Client: The target is a tetratricopeptide repeat-containing protein from Alphaproteobacteria: MAGRGDGIGRLEGLYNRVTADTPDGARTLNVKSVMALDNDRPNEAAELIGRALVIEPAEYAYLFHLAKVCAKAGWWSHCVDALRRAIYVDPVNPEAWYGLGRAFEELDSIGEAEVCWRQCLALDPKHIGAREALVAHARR

The starting nanobody is: QVQLQESGGGLVQAGGSLRLSCAASGSISSSAFMGWYRQAPGKQREFVAISWSGINYYAGSVKGRFTISRDNAKNTVYLQMNSLEPEDTAVYYCNVNDASGSYWGQGTQVTVSA

Backbone model:
């Protein structure tokens, strides 16, 4: 059995060496995270995107996806943190400001939410979600 | 009601520097954004920089050349503009976004000659 056991063991060793030499890149980790989130596995999605962010810590798309993972999981304080990081990287993207307002809204921080939505509108005056959100809270 | 007064604009040669100031009067919440937008002739208004909660944010086109700072005791925001280029020519508007509303200054002209 040494030959068969040796053959299988060498194949596993080669496979492990190849996968260790070519680990998932940040893009692959992000894709896997999106798939995990789409399948309602937010803890796995968070771990995967977290690994992508170790490789590419200033990538807007990964930070924004992390915020979506946190939002789906109801981790609103972490969602705020991810969106602040995304905004630091790209402060002119109105969607990050809009999302930050939604996260503050979920934390019942309505004043902070409204400031974020006004910033979204300063960047994109036609942003429907931010406008509707401000109208909704004006009646409270 | 917040009223804003900009100052510090003017004419400068390329490579030069200017410092803009914007003083806010009235009541401003601690969560307010204070910052700058600009509008060149024939173009849409564009974001330049904001200061919020001790963190500063910049448009990519000005990052490394412009520095925003904020003096909360004076309700004043500053924009230090270094290495100015002709494409920085614009009217610069101070903006304060507060829970109660969005407030804009009248603008100050910055002109950068070649």
């Amino acid at each position: 059995m040494a030959g068969r056991g040796d053959g299988i063991g060498r194949l596993e060793g080669l496979y492990n060496r190849v996968t260790a030499d070519t680990p998932d890149g940040a893009r692959t980790l992000n894709v896997k995270s999106v798939m995990a989130l789409d399948n309602d596995r937010p803890n796995e999605a968070a771990e995967l995107i977290g690994r992508a962010l170790v490789i590419e810590p200033a990538e807007y798309a990964y930070l924004f996806h992390l915020a979506k993972v946190c939002a789906k999981a109801g981790w609103w304080s972490h969602c705020v943190d991810a969106l602040r990081r995304a905004i630091y990287v790209d402060p002119v993207n109105p969607e990050a400001w809009y999302g930050l307002g939604r996260a503050f809204e979920e934390l019942d921080s309505i004043g902070e939410a409204e400031v974020c939505w006004r910033q979204c509108l300063a960047l994109d005056p036609k942003h429907i979600g931010a406008r509707e959100a401000l109208v909704a809270h004006a009646r409270r | 009601q917040v009223q804003l007064q900009e100052s510090g604009g003017g004419l400068v040669q390329a490579g030069g520097s200017l410092r803009l100031s914007c003083a806010a009067s009235g009541s401003i919440s601690s969560s307010a954004f204070m910052g700058w937008y600009r509008q060149a002739p024939g173009k849409q208004r564009e974001f330049v920089a904001i200061s919020w909660s001790g963190i500063n944010y910049y448009a990519g086109s000005v990052k490394g050349r412009f520095t925003i700072s904020r003096d909360n005791a004076k309700n004043t925001v500053y924009l230090q503009m270094n290495s100015l280029e002709p494409e920085d020519t614009a009217v610069y508007y101070c903006n304060v976004n507060d829970a109660s509303g969005s407030y804009w200054g009248q603008g100050t002209q910055v002109t950068v000659s070649a």

Consultant: Every structure and binding outcome here is computed, not measured.

Client: Numbering sequentially along each chain, the first mutant is W52Q+G101Y. The binder's W52, in CDR2, rests against target R84, W97, L100 and F104, while G101, in CDR3, grazes target R118. Is this bad news for binding?

Consultant: Yes, predicted binding suffers, so the starting design stays. No reliable bound structure emerges. Losing the broad aromatic ring could hurt, as could crowding at 101, but this pair cannot separate them.

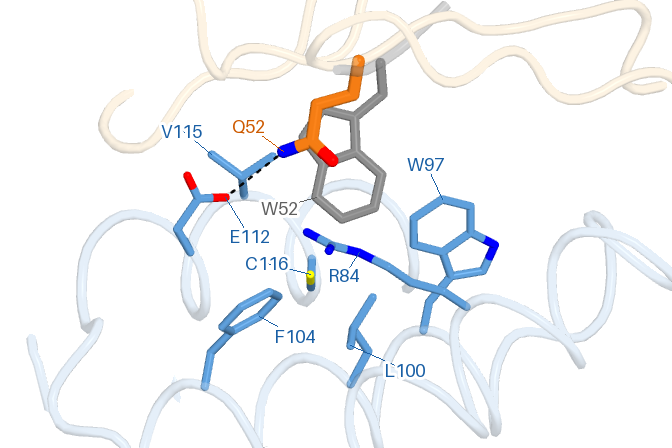
W52Q, with the old side chain gray, the new one orange, and target residues including R84, W97, L100 and F104 blue. The close-ups each come from a single predicted structure, whose polar contacts are dashed; the text counts only contacts that most of the models share.

Client: Y58, in CDR2, only brushes target P91. Does Y58F do anything to binding at all?

Consultant: Not really; it is predicted to be neutral, and Y58 stays. Phenylalanine brushes P91 too, suggesting the hydroxyl adds little.

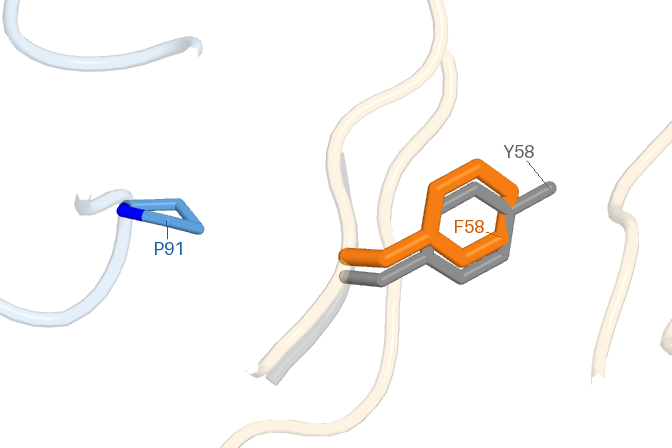
Y58F beside target P91.

Client: A99, in CDR3, sits against target G111, and its backbone hydrogen-bonds to target R118. If A99P were built, would it beat the best design so far?

Consultant: Most likely, yes, and it is carried forward. Proline keeps both contacts and adds target V115. Its ring probably covers more nonpolar helix surface while steadying the binder's loop.

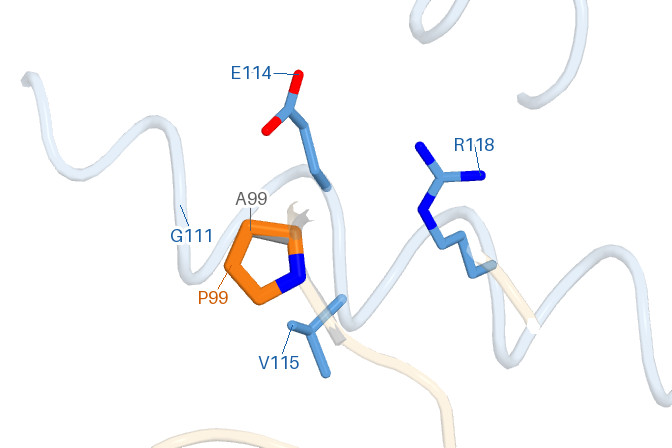
A99P with target G111, E114, V115 and R118.

Client: Binder W52 now also touches target C116, and S102, in CDR3, leans on target R118. Does W52F+S102E make the binder less effective?

Consultant: Yes, far less effective in the prediction, with no dependable docking. The smaller ring may underfill tryptophan's space, or glutamate may disturb CDR3 despite the nearby positive charge.

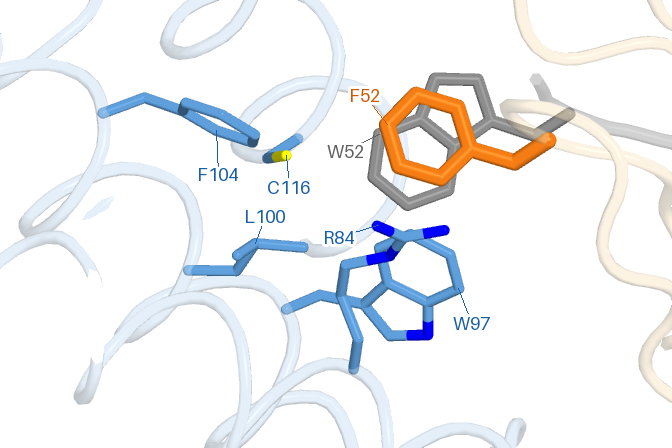
W52F among target R84, W97, L100, F104 and C116.

Client: Binder S100, in CDR3, just reaches target R118. Does the S100D mutant bind less or more avidly?

Consultant: About equally, as modelled, so S100 stays. Aspartate still only skims R118, apparently forming no useful salt bridge. Elsewhere, binder S31 meets target E112 and binder N97 hydrogen-bonds to target V115's backbone, while binder F47 leaves target L123.

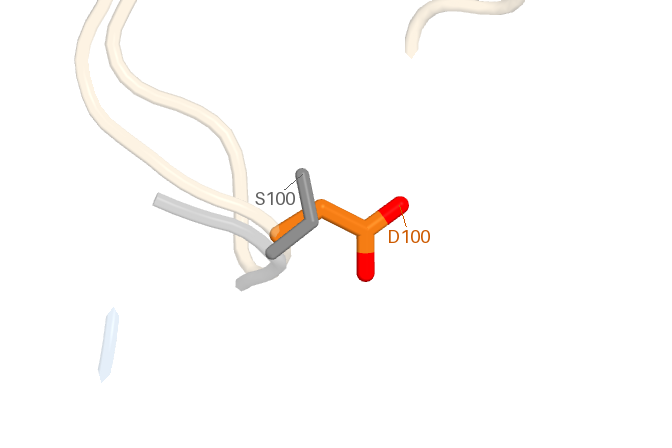
S100D, with no target residue close enough to draw.

Client: Y57, in CDR2, lies against target I87, Y88 and P91, where a helix gives way to a loop. Frankly, is Y57F bad news?

Consultant: Yes, predicted binding suffers badly, and the binder has no convincing placement. Only the hydroxyl is removed, so it seems important, though the contacts do not explain why.

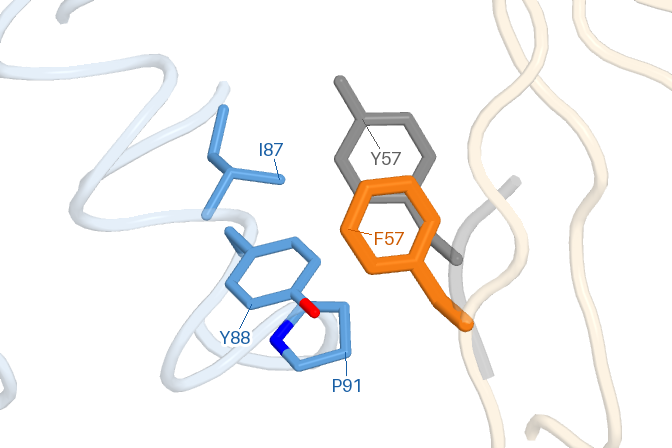
Y57F beside target I87, Y88 and P91.

Client: At that same patch, does Y57V do anything to binding?

Consultant: Yes, it greatly weakens predicted binding, again leaving no trustworthy complex. Valine lacks both ring and hydroxyl; hydrophobicity alone seems insufficient here.

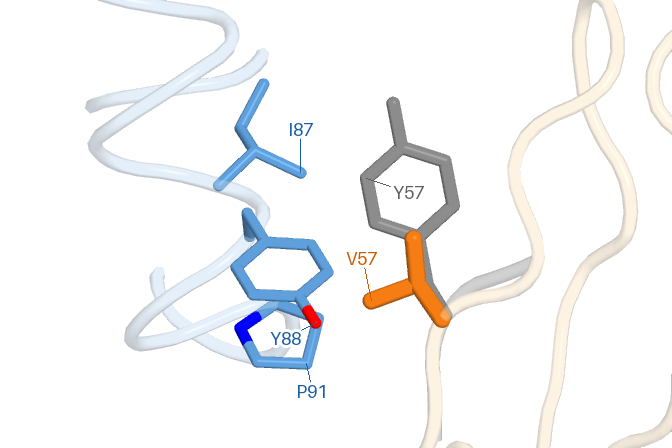
Y57V with target I87, Y88 and P91.

Client: Back to binder G101, at the fringe of target R118. Would G101Y alone beat the best design so far?

Consultant: Probably not; it is expected to fall far short, with no clear binding arrangement. The loop may need glycine's small size or backbone freedom. This edit could therefore account for the first mutant's loss.

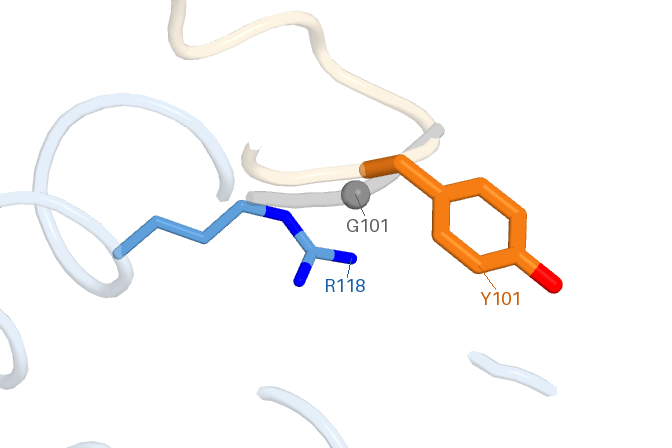
G101Y near target R118.

Client: I50, in CDR2, contacts target W97. Does I50H render the binder less effective?

Consultant: Yes, less effective as computed, and its contacts cannot be assigned with confidence. Polar histidine is plausibly a poorer partner for that tryptophan than a greasy side chain.

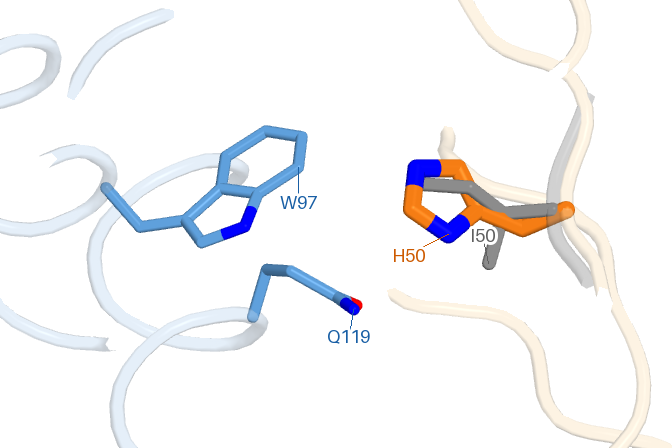
I50H with target W97 and Q119.

Client: Binder P99 covers target G111 and V115, with its backbone bonded to R118. Does P99L bind less or more avidly?

Consultant: Much less avidly, the prediction says, and no credible complex forms. Leucine may be too bulky so close to the helix, and it gives up proline's rigidity.

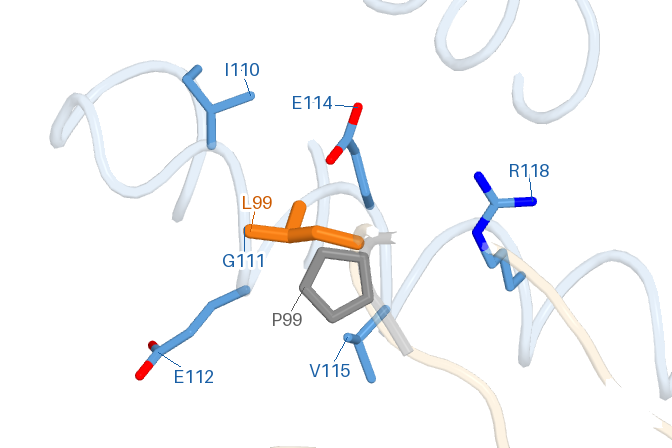
P99L laid onto the earlier design's pose, near target G111, V115 and R118.

Client: Binder N97, in CDR3, touches target R118 and hydrogen-bonds to Q119. Is N97I bad news for binding?

Consultant: No, good news: predicted binding rises, and the edit is kept. Isoleucine loses the hydrogen bond but nestles against target V115, R118 and Q119. Arginine and glutamine have nonpolar stretches below their polar tips, and covering these along with valine probably outweighs the loss.

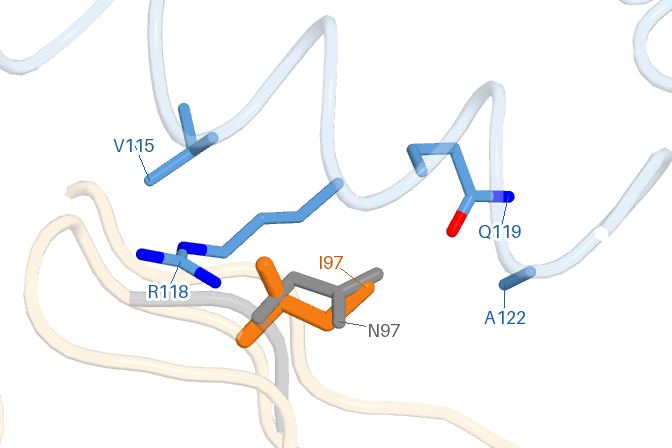
N97I beside target V115, R118, Q119 and A122.

Client: In CDR2, I50 now only grazes target Q119, while I55 rests on target Y88. Does I50H+I55H do anything?

Consultant: Yes, it sharply weakens modelled binding, leaving the docking uncertain. Both sites become more polar, which may spoil their packing. I50H is already unfavorable alone, so I55H's share is unclear.

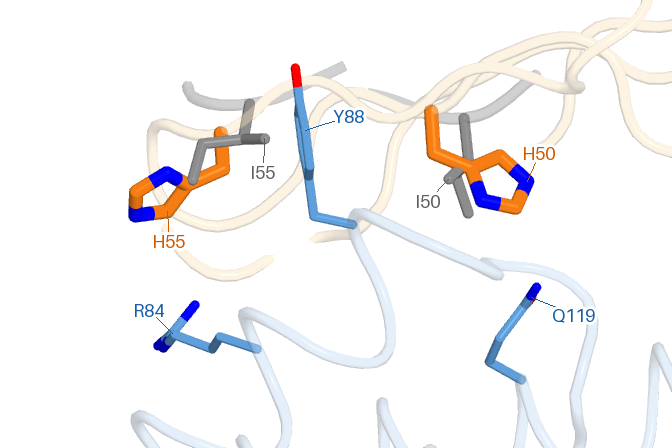
I50H+I55H with target R84, Y88 and Q119.

Client: Binder Y57 still meets target I87, Y88 and P91, and binder P99 meets target G111, V115 and R118. Would Y57F+P99A beat the best design so far?

Consultant: Probably not; it is predicted to trail far behind, without a reliable bound structure. It repeats a harmful edit and undoes a helpful one, so both may contribute.

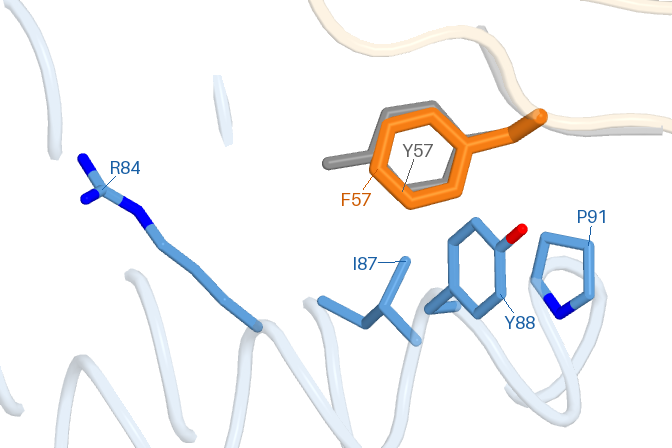
Y57F near target R84, I87, Y88 and P91.

Client: With binder I50 skimming target Q119 and binder I55 against target Y88, does I50M+I55V make binding less effective?

Consultant: No, more effective by prediction, and both edits are carried forward. M50 reaches target W97, while V55 holds on to Y88. The binder's framework W104 gains target A122, and binder W52 loses target F104. Methionine's flexible reach may help, but neither edit is tested alone.

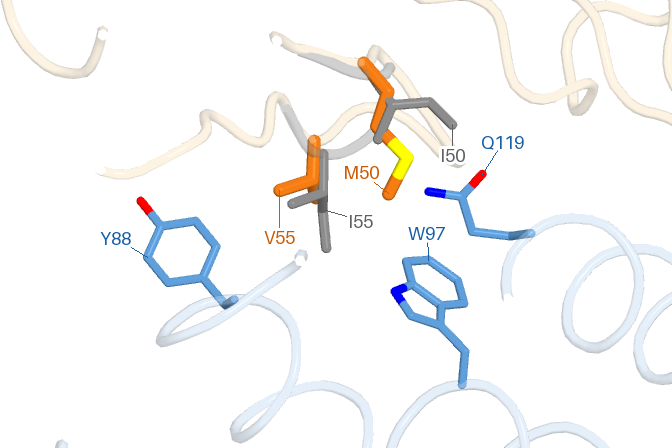
I50M+I55V with target Y88, W97 and Q119.

Client: Binder S100 remains at the edge of target R118. Does S100V bind less or more avidly?

Consultant: About equally, as computed, so it is not adopted. Valine's backbone hydrogen-bonds to R118, without a clear benefit. With aspartate also neutral, this side chain seems to matter little.

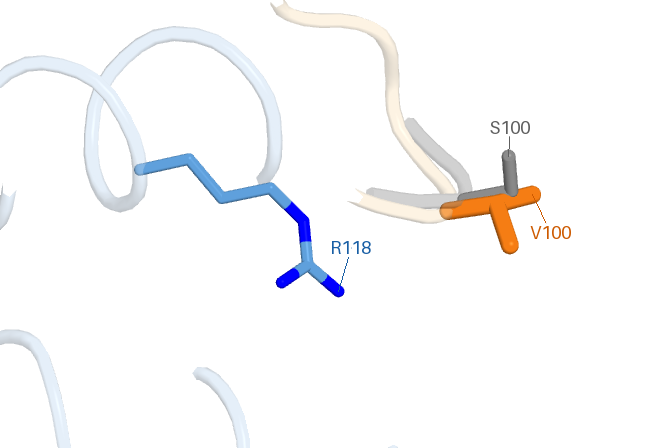
S100V beside target R118.

Client: Binder Y58 still makes only glancing contact with target P91. Is Y58L bad news?

Consultant: Yes, predicted binding suffers. Leucine still grazes P91, but binder W104 loses target A122 while binder W52 regains target F104. Since phenylalanine is tolerated, an aromatic ring here may support the binder's shape.

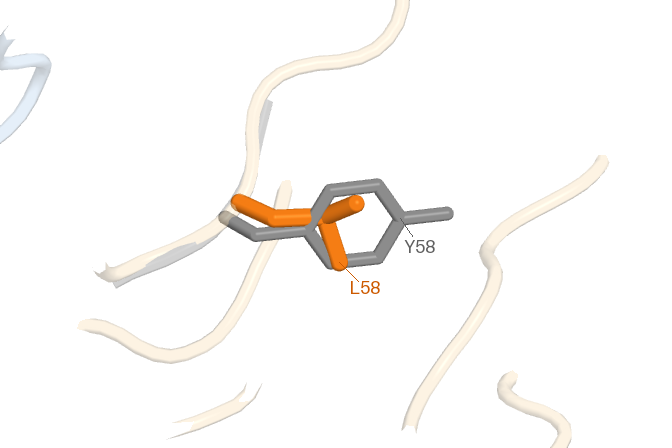
Y58L, with no target residue near enough to show.

Client: Binder Y57 lies on target I87, Y88 and P91, and binder I97 on target V115, R118 and Q119. Does Y57L+I97L do anything to binding?

Consultant: Yes, it is expected to weaken it severely, and no convincing complex appears. Given the other edits at 57, losing tyrosine is the likelier cause; I97L's own effect is unknown.

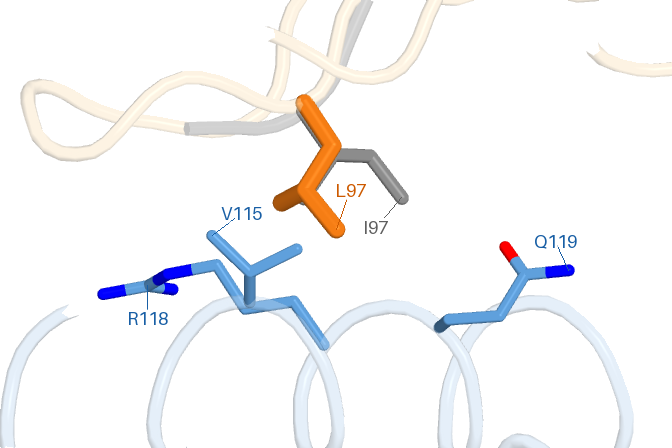
I97L laid onto the earlier design's pose, with target V115, R118 and Q119.

Client: Which design is best overall?

Consultant: I50M+I55V+N97I+A99P, predicted to bind far better than the start, with moderate confidence in its interface: QVQLQESGGGLVQAGGSLRLSCAASGSISSSAFMGWYRQAPGKQREFVAMSWSGVNYYAGSVKGRFTISRDNAKNTVYLQMNSLEPEDTAVYYCNVIDPSGSYWGQGTQVTVSA

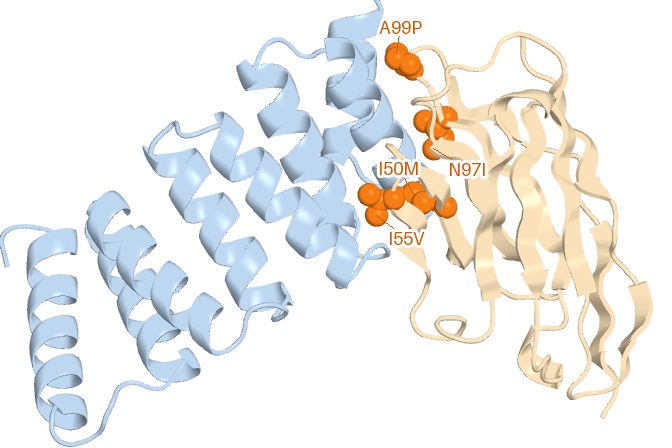
The final complex, with the target pale blue, the binder pale orange and the side chains changed by I50M+I55V+N97I+A99P as orange spheres.

Client: What does this target want from a binder?

Consultant: The predictions favor closely fitted nonpolar side chains against its helices. In CDR3, that means isoleucine at 97 and proline at 99, covering target G111, V115, R118 and Q119 while keeping the backbone hydrogen bond to R118.

In CDR2, they favor tyrosine at 57 against target I87, Y88 and P91, and the pair M50 and V55 against target W97 and Y88. Binder W52 spans target R84, W97 and L100 and looks worth keeping, though it is never edited alone.

The binder's F33, Y37, R45, F47 and W104 complete the modelled interface, with Y37 hydrogen-bonding to target Q119 and R45 to target A122's backbone; alternatives there are untested.

Binder position 100 tolerates aspartate or valine, and 58 seems to need an aromatic ring. The predictions argue against replacing Y57, putting histidine at 50, or adding bulk at P99 or G101.